User: An aspartate stands at the edge of a largely aromatic, greasy patch on this target, a TIR domain-containing protein from Bacteroidota. I have a two-helix minibinder posed against that patch, and I want to learn which side chains suit it.
Target sequence: MALNRYYYPTKYESRNKVLSLGIKCVFISHQQKDKDAAKKIVDYLIEAGIDVYFDDYDGDLRIHHQSNNAKAVTDSIRKGINNSSHMLVVVSPNTLYSTWVPFEIGYGYDKTDLFVLCLKGIPKGGLPEYVRSATIVRDIYDLNNLVSRISKIDKEILLKTKMLSDYGSYTNPLSNVMDAMISDPYN
Starting binder: DDEEEEELLNPMVNFLMYLAMKYRKYKSKGNEPKRKFFRKLVKEQVKQLKSKFPDDFSDLDVEDLLD

In silico complex, binder last:
Amino acid sequence: MALNRYYYPTKYESRNKVLSLGIKCVFISHQQKDKDAAKKIVDYLIEAGIDVYFDDYDGDLRIHHQSNNAKAVTDSIRKGINNSSHMLVVVSPNTLYSTWVPFEIGYGYDKTDLFVLCLKGIPKGGLPEYVRSATIVRDIYDLNNLVSRISKIDKEILLKTKMLSDYGSYTNPLSNVMDAMISDPYN
Amino acid sequence: DDEEEEELLNPMVNFLMYLAMKYRKYKSKGNEPKRKFFRKLVKEQVKQLKSKFPDDFSDLDVEDLLD
């Protein structure tokens, strides 16, 4: 069963150790406004058999954003990186232009395998240039491909075993928080 | 609002200095993809500082900062 490594951290708090043990764990970096959607993404990854690092409650990161304490924010991100193999920065129309997205991306970019996940509602061409330079999970189609990449399990097998849901299904648990597939190459 | 904005100033400047350090690191190592990535982040952080604190940073120049 997949774990939430926020509550079951690795003993050494070292990304190198996580990788050496073959642990597949995604650190979910998100702002308070995106918490409910981020929780749905966490549940989706757990169902797919991928560990997560996610603070279900008012954790250090959200409190430290409110207090503008960069050291505490940096320490929280460091703990997430050290207990995970990948980092997923969650953005939405309400958080994309906040002061903290450059910080999450800039601190994580060269320390882990970082991705930016777009929640529903960001307009066409609405991603800032620095965000577009990161690897983007724009839609559920992209997320399903990322899950297959992380787990090293063929996507068709994940779908057959119902560890993933089809990106176009209206019963997909993410259908209300992410777009199914954005096919415009100029997004 | 002014006191809250001033409490934000130091973290934003510290982060800018961090980004500039990363840019210089990858420039010295010849890692062009990472150098270019951190340059884009420096530009974004300068933009945010100018937006939040225009009187303090209206003349801040990205190229002078990165030299």
């Amino acid at each position: 069963m997949a774990l939430n490594r926020y509550y079951y951290p690795t003993k050494y708090e070292s990304r190198n150790k996580v990788l050496s043990l073959g642990i597949k764990c995604v650190f979910i970096s998100h702002q308070q406004k995106d918490k409910d959607a981020a929780k749905k993404i966490v549940d989706y990854l757990i169902e797919a058999g991928i560990d997560v690092y996610f603070d279900d409650y008012d954790g250090d990161l959200r409190i430290h954003h409110q207090s503008n304490n960069a050291k505490a924010v940096t320490d929280s991100i460091r703990k997430g990186i050290n207990n995970s193999s990948h980092m997923l920065v969650v953005v939405s129309p309400n958080t994309l232009y906040s002061t903290w997205v450059p910080f999450e991306i800039g601190y994580g970019y060269d320390k882990t395998d970082l991705f930016v996940l777009c929640l529903k509602g960001i307009p066409k061409g609405g991603l800032p240039e620095y965000v577009r330079s990161a690897t983007i999970v724009r839609d559920i189609y992209d997320l399903n491909n990322l899950v297959s990449r992380i787990s090293k399990i063929d996507k068709e097998i994940l779908l057959k075993t119902k560890m993933l849901s089809d990106y176009g299904s209206y019963t997909n648990p993410l259908s209300n928080v992410m777009d199914a597939m954005i096919s415009d190459p100029y997004n | 609002d002014d006191e809250e904005e001033e409490e934000l100033l130091n973290p934003m400047v510290n982060f800018l200095m961090y980004l500039a350090m990363k840019y210089r690191k990858y420039k010295s190592k010849g890692n062009e993809p990472k150098r270019k990535f951190f340059r884009k982040l420096v530009k974004e952080q300068v933009k945010q500082l100018k937006s939040k604190f225009p009187d303090d940073f209206s003349d801040l120049d990205v190229e002078d900062l990165l030299d």
What holds the pair together?

Advisor: The aspartate is the target's Asp110, and binder Lys22 forms a salt bridge with it. Around it, binder helix 1 lays Phe15 on Pro102 and Phe103, and Tyr18 on Tyr107. Helix 2 brings Phe37 and Phe38 to Tyr109, and Lys40 and Leu41 to Tyr130. All of this, structures and binding changes alike, is computed, not measured, and may be mistaken.

User: Start with Phe15Tyr. What happens?

Advisor: Phe15 sits mid-helix 1, against the target's Pro102 and Phe103. Computed binding goes down sharply, and the parent sequence stays the starting design. The model finds no placement it trusts for this mutant, so there are no new contacts to read. Perhaps the added hydroxyl is unwelcome in a nonpolar spot.

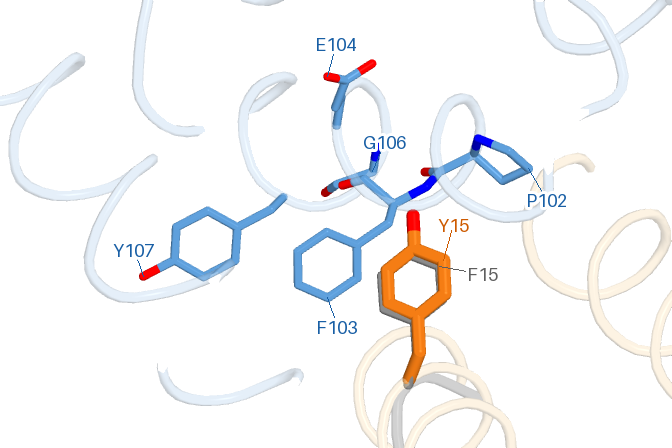
Phe15Tyr modelled on the earlier pose, with the old side chain gray, the new one orange and target residues including Pro102, Phe103 and Tyr107 blue. The close-ups each come from a single predicted structure, whose polar contacts are dashed; the discussion ignores those that don't recur across predictions.

User: And Phe15Glu, at the same position?

Advisor: The residue replaced is the same phenylalanine, on Pro102 and Phe103. Again computed binding drops a long way, with no trustworthy pose, and the edit is not kept. A negative charge probably fits poorly against those nonpolar neighbors.

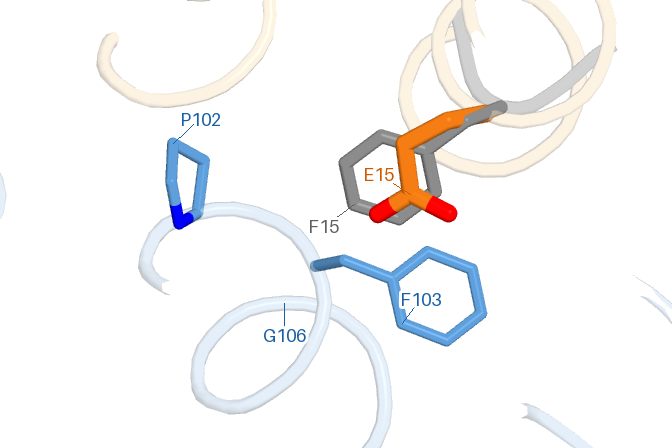
Phe15Glu modelled on the earlier pose, near target residues Pro102, Phe103 and Gly106.

User: Next, a double mutant: Lys25Glu/Lys47Arg.

Advisor: Neither lysine, one on each helix, has a steady contact with the target. Computed binding holds about level, so the parent sequence is unchanged. Glu25 still touches nothing steadily, and Arg47 only grazes Tyr97. Both positions seem to lie outside the working interface, which would explain the small effect.

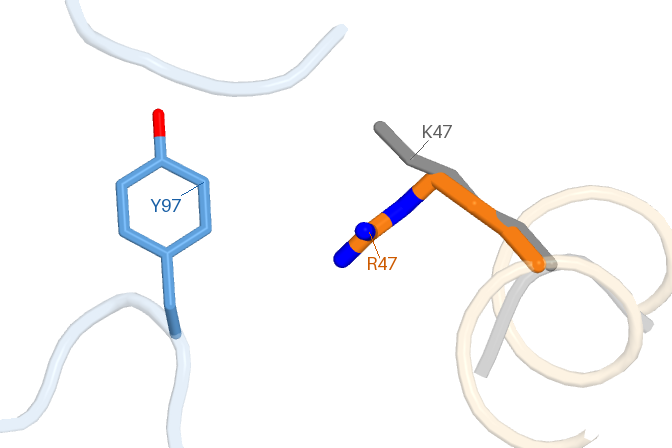
Lys47Arg near target residue Tyr97.

User: What about Phe38Leu?

Advisor: Phe38, on helix 2, rests against Tyr109 and Asp110 of the target. Computed binding goes down, and the edit is dropped. Leu38 keeps Tyr109 but loses Asp110, and Lys22 no longer packs on that aspartate either. The likely cost is the aromatic ring, which leucine cannot replace.

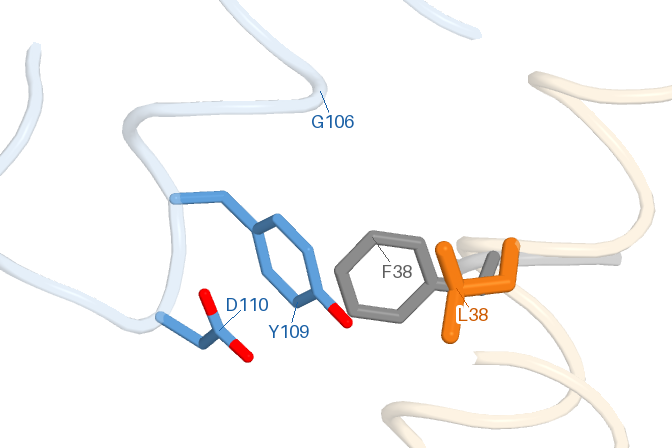
Phe38Leu near target residues Gly106, Tyr109 and Asp110.

User: Now the residue facing the aspartate: Lys22Leu.

Advisor: Lys22 packs on Asp110 and pairs with its charge, though the target's like-charged Lys111 is close by. With leucine, computed binding goes down, so Lys22 stays. Leu22 still packs on Asp110 but has no charge to offer it. Binder Lys25 picks up a salt bridge there, apparently without making up the loss.

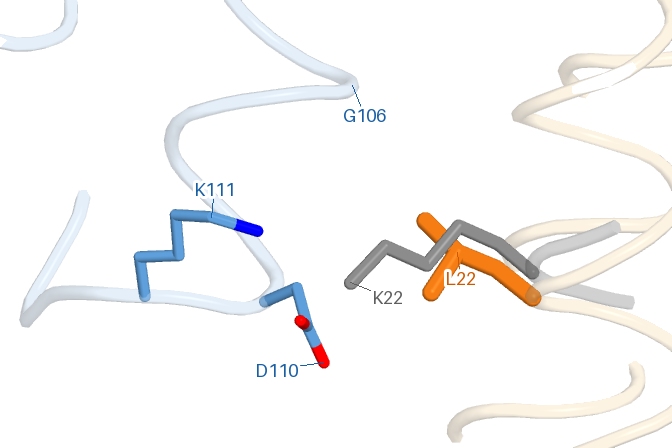
Lys22Leu near target residues Gly106, Asp110 and Lys111.

User: Try Tyr18Trp/Lys40Ala.

Advisor: Tyr18 packs on Tyr107 and hydrogen-bonds to Lys111. Lys40, on helix 2, packs on Glu129 and Tyr130 and hydrogen-bonds to Ser133. Computed binding goes up by a large margin, and this double mutant becomes the parent sequence. Trp18 spreads over Gly106, Tyr107 and Asp110, while Ala40 keeps Glu129 and Tyr130. Binder Phe37 also gains Gly106 and Tyr130. A broader aromatic surface may outweigh the lost hydrogen bonds, but the two edits came together and can't be credited separately.

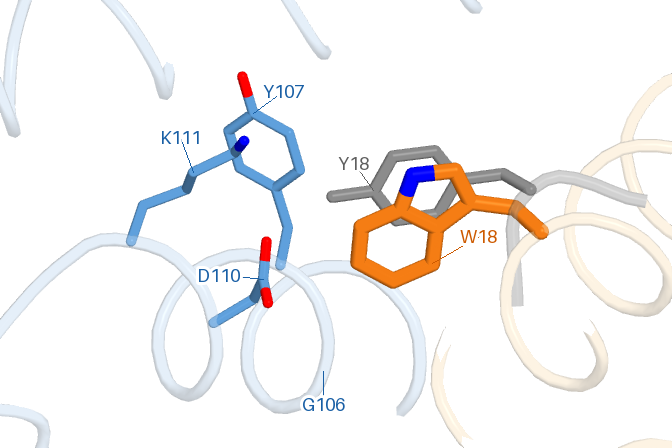
Tyr18Trp near target residues Gly106, Tyr107, Asp110 and Lys111.

User: From that parent, Phe38Ser/Glu44Ala?

Advisor: Phe38 covers Tyr109 and Asp110; Glu44, further along helix 2, packs on Tyr130. Computed binding falls steeply, and neither edit is carried forward. Ser38 reaches nothing steadily, whereas Ala44 still meets Tyr130. Serine is small and polar, so the lost ring is a plausible cause, though the pair doesn't isolate it.

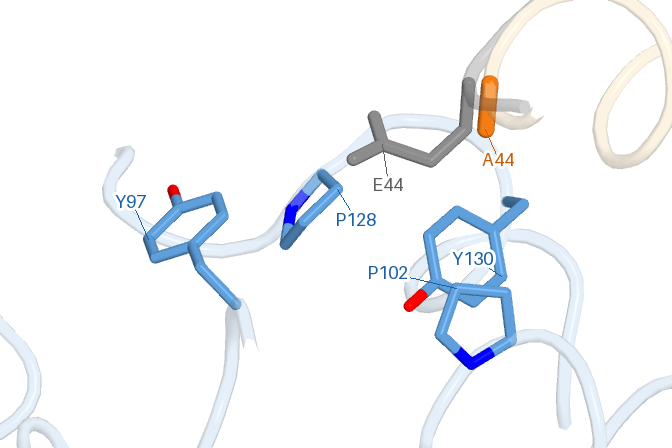
Glu44Ala near target residues Tyr97, Pro102, Pro128 and Tyr130.

User: How does Phe15Trp/Tyr26Asn do?

Advisor: Phe15 is on Pro102 and Phe103, and Tyr26, near the end of helix 1, hydrogen-bonds to Asp110. Computed binding goes down sharply, and the parent sequence stands. Trp15 shifts to Phe103 and Tyr107, giving up Pro102, and Asn26 has no steady contact. Tryptophan may be too bulky here, or the lost hydrogen bond may matter; this mutant can't say which.

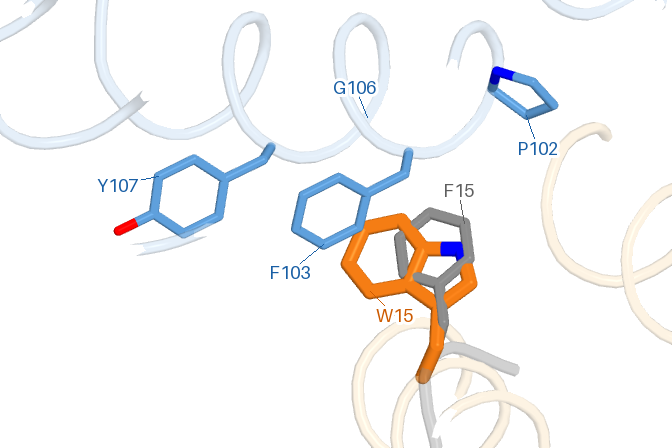
Phe15Trp near target residues Pro102, Phe103, Gly106 and Tyr107.

User: Then Phe37Ile, on helix 2.

Advisor: Phe37 has the widest reach of any binder residue, touching Ile105, Gly106, Tyr109, Tyr130, Ser133 and Ala134. Computed binding drops a long way, and the edit is rejected. Yet Ile37 loses only Gly106, and other binder residues gain contacts, so the contact list doesn't explain so large a fall. Loss of the flat ring is a reasonable guess.

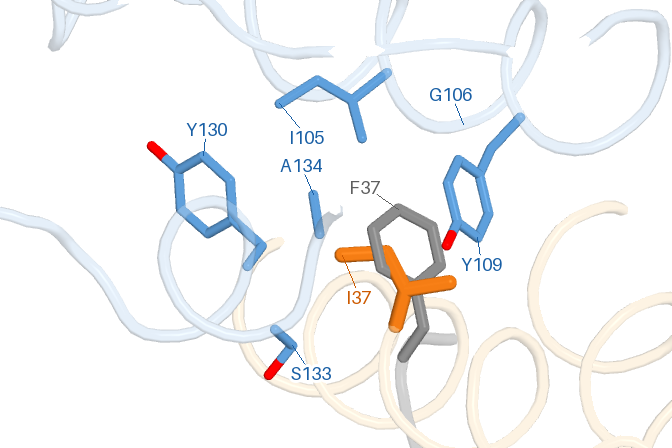
Phe37Ile near target residues including Ile105, Gly106, Tyr109 and Tyr130.

User: Gln48Leu/Lys52Met, toward the end of helix 2?

Advisor: Both are marginal: Gln48 skims Tyr97, Ser98, Thr99 and Pro102, and Lys52 brushes Thr99. Computed binding hardly moves, and the parent sequence is kept. Leu48 now grazes only Thr99, and Met52 touches nothing steadily. Such light contacts probably carried little to begin with.

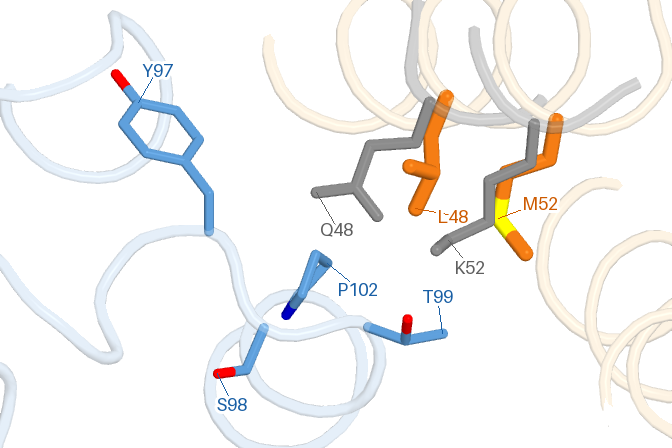
Gln48Leu/Lys52Met near target residues Tyr97, Ser98, Thr99 and Pro102.

User: Back to position 37, with Phe37Leu.

Advisor: The same broad set of contacts is at stake, from Ile105 to Ala134. Computed binding goes down sharply, and Phe37 stays. Like isoleucine, Leu37 keeps everything except Gly106. Elsewhere, Pro11 comes off Ala70 and Phe38 off Tyr109. Leucine is greasy but not aromatic, which again may be what counts.

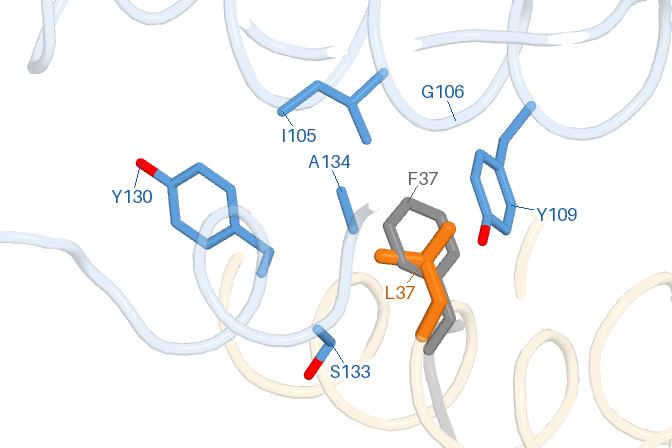
Phe37Leu near target residues including Ile105, Gly106, Tyr109 and Tyr130.

User: And Phe37Val/Gln48Leu?

Advisor: Phe37 has its wide footprint, Gln48 its faint one around Tyr97 to Pro102. Computed binding falls far again, and the mutant is set aside. Val37 holds only Tyr109 and Ser133, and Leu48 holds nothing steadily. Valine's small size likely accounts for the lost reach. Gln48Leu was nearly neutral alongside Lys52Met, so suspicion leans toward position 37, without proof.

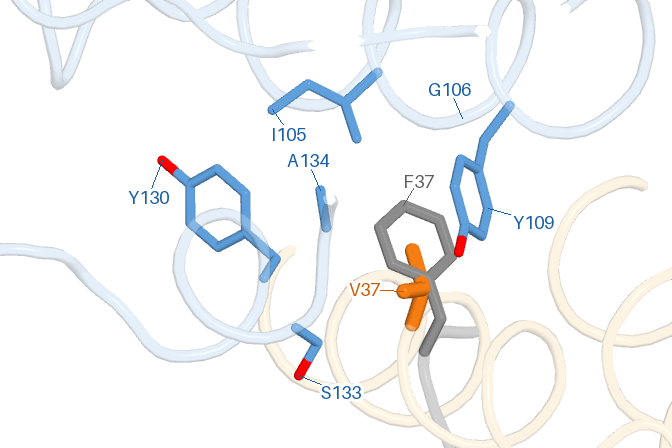
Phe37Val near target residues including Ile105, Gly106, Tyr109 and Tyr130.

User: What does Glu7Arg do, near the start of helix 1?

Advisor: Glu7 makes no steady contact with the target. Computed binding stays about where it was, so the edit isn't adopted. Arg7 does gain a hydrogen bond to the backbone of Ser67, and binder Lys52 now packs on Thr99. One polar contact at the rim may simply add little.

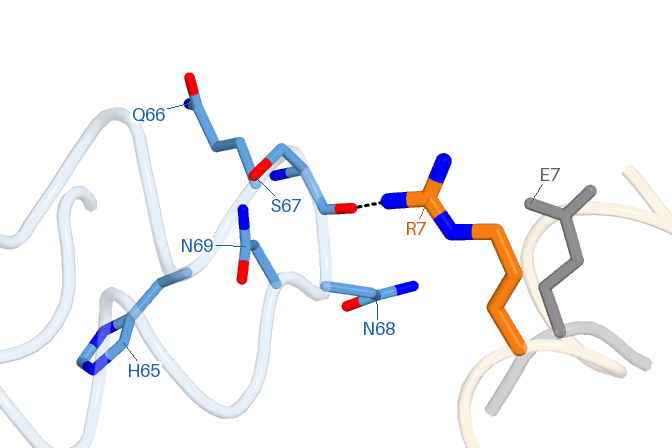
Glu7Arg near target residues His65, Gln66, Ser67, Asn68 and Asn69.

User: One turn further along: Pro11Thr.

Advisor: Pro11 packs on Ala70 alone. Computed binding goes up, and Pro11Thr joins Tyr18Trp and Lys40Ala in the parent sequence. Thr11 touches Ala70, Trp100 and Phe103. Around it, Leu8 reaches Trp100, Phe15 reaches Tyr107, and Gln48 hydrogen-bonds to the backbone of Tyr97, while Tyr26 and Phe38 let go of Asp110. The wider contact with nonpolar and aromatic residues is the likely gain.

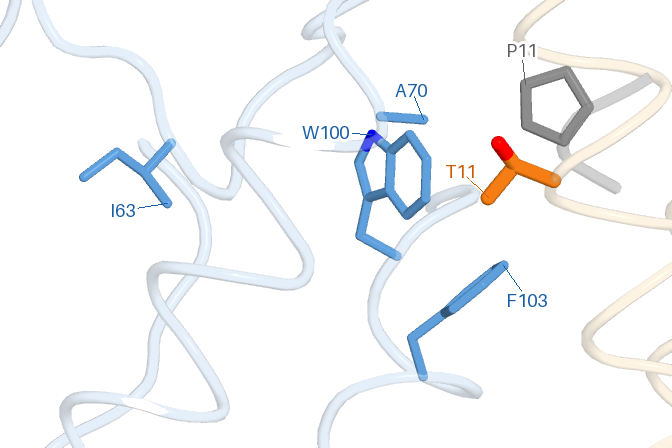
Pro11Thr near target residues Ile63, Ala70, Trp100 and Phe103.

User: With that parent, Phe38Ile?

Advisor: Phe38 now packs on Tyr109 only. Computed binding drops steeply, and the edit is discarded. Ile38 merely skims Tyr109, and Phe37 loses Gly106 and Tyr130. A branched aliphatic side chain seems a poor stand-in for a ring beside this tyrosine.

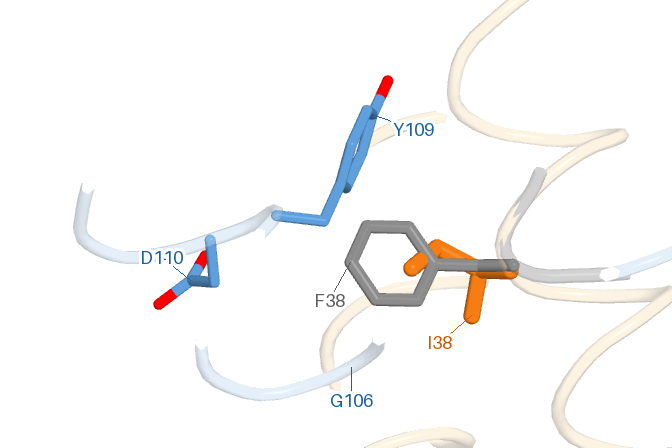
Phe38Ile near target residues Gly106, Tyr109 and Asp110.

User: Ala40Gln/Gln45Asn, both on helix 2?

Advisor: Ala40 sits on Glu129 and Tyr130; Gln45 lightly touches Pro102 and Phe103. Computed binding goes down a great deal, and the parent sequence holds. Gln40 keeps both its partners, and Asn45 just grazes Phe103. Lys43 loses its salt bridge with Glu129, and Gln48 its hydrogen bond at Tyr97. Those losses may contribute, but the edits' shares can't be separated.

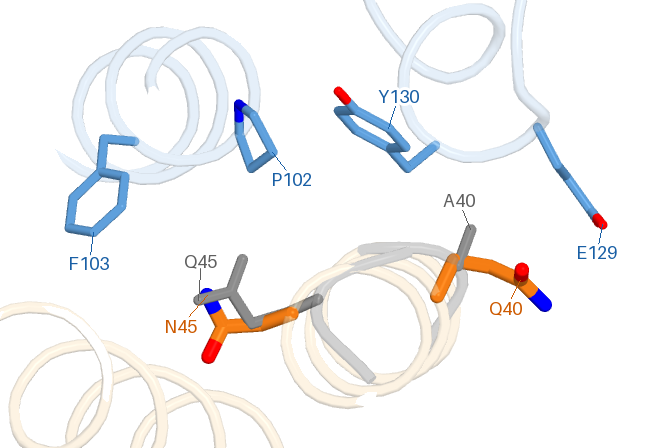
Ala40Gln/Gln45Asn near target residues Pro102, Phe103, Glu129 and Tyr130.

User: Does Phe38Leu behave differently in this newer parent?

Advisor: Phe38's one partner here is Tyr109. Computed binding goes down sharply, a bigger drop than the same edit gave in the starting design, and phenylalanine remains. Leu38 has no steady contact, and Phe37 again loses Gly106 and Tyr130. The missing ring is the simplest explanation.

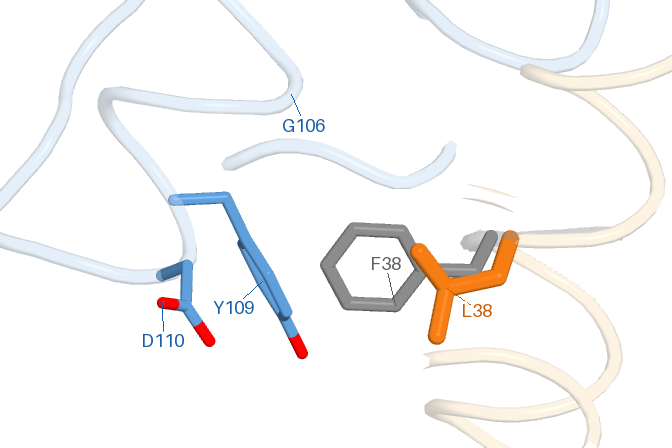
Phe38Leu in the newer parent, near target residues Gly106, Tyr109 and Asp110.

User: And Lys22Arg/Ala40Val?

Advisor: Lys22 packs on Asp110 and forms its salt bridge; Ala40 covers Glu129 and Tyr130. Computed binding goes down, and neither edit is kept. Arg22 preserves the salt bridge but comes close to like-charged Lys111, and Val40 keeps both contacts. Thr11 loses Phe103, and Phe37 loses Gly106 and Tyr130. Charge crowding is one possible reason, but the pair leaves it open.

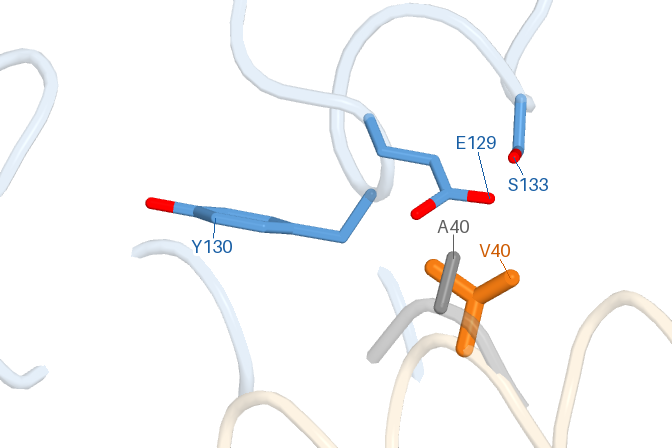
Ala40Val near target residues Glu129, Tyr130 and Ser133.

User: So which design comes out on top, and what does this target want?

Advisor: The best is the starting design with Pro11Thr, Tyr18Trp and Lys40Ala, its computed binding far above the start.
Best design: DDEEEEELLNTMVNFLMWLAMKYRKYKSKGNEPKRKFFRALVKEQVKQLKSKFPDDFSDLDVEDLLD

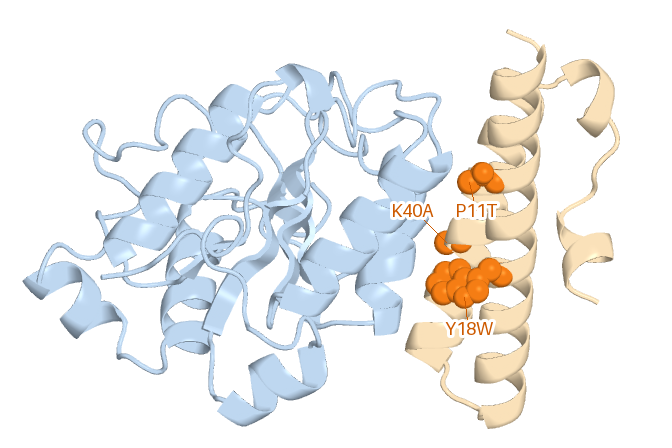
The whole final complex, target pale blue and binder pale orange, with the side chains that differ from the start as orange spheres.

The predictions favor an aromatic core. Positions 37 and 38 want phenylalanine: every smaller replacement tried lowers computed binding, though some came with a second edit. Position 15 also favors phenylalanine over tyrosine or glutamate, and probably over tryptophan, which was tested only in a pair. Tryptophan looks good at 18 and alanine at 40, but they arrived together, and the larger replacements at 40 were tried only in losing pairs. Threonine at 11 earns its place alone, beside Ala70, Trp100 and Phe103. At 22, a positive charge should face Asp110; leucine does worse, and arginine offers no evident advantage over lysine. Positions 7, 25, 47, 48 and 52 seem tolerant, so changes there promise little. Above all, the predictions advise against putting charge at 15 or trimming the rings at 37 and 38.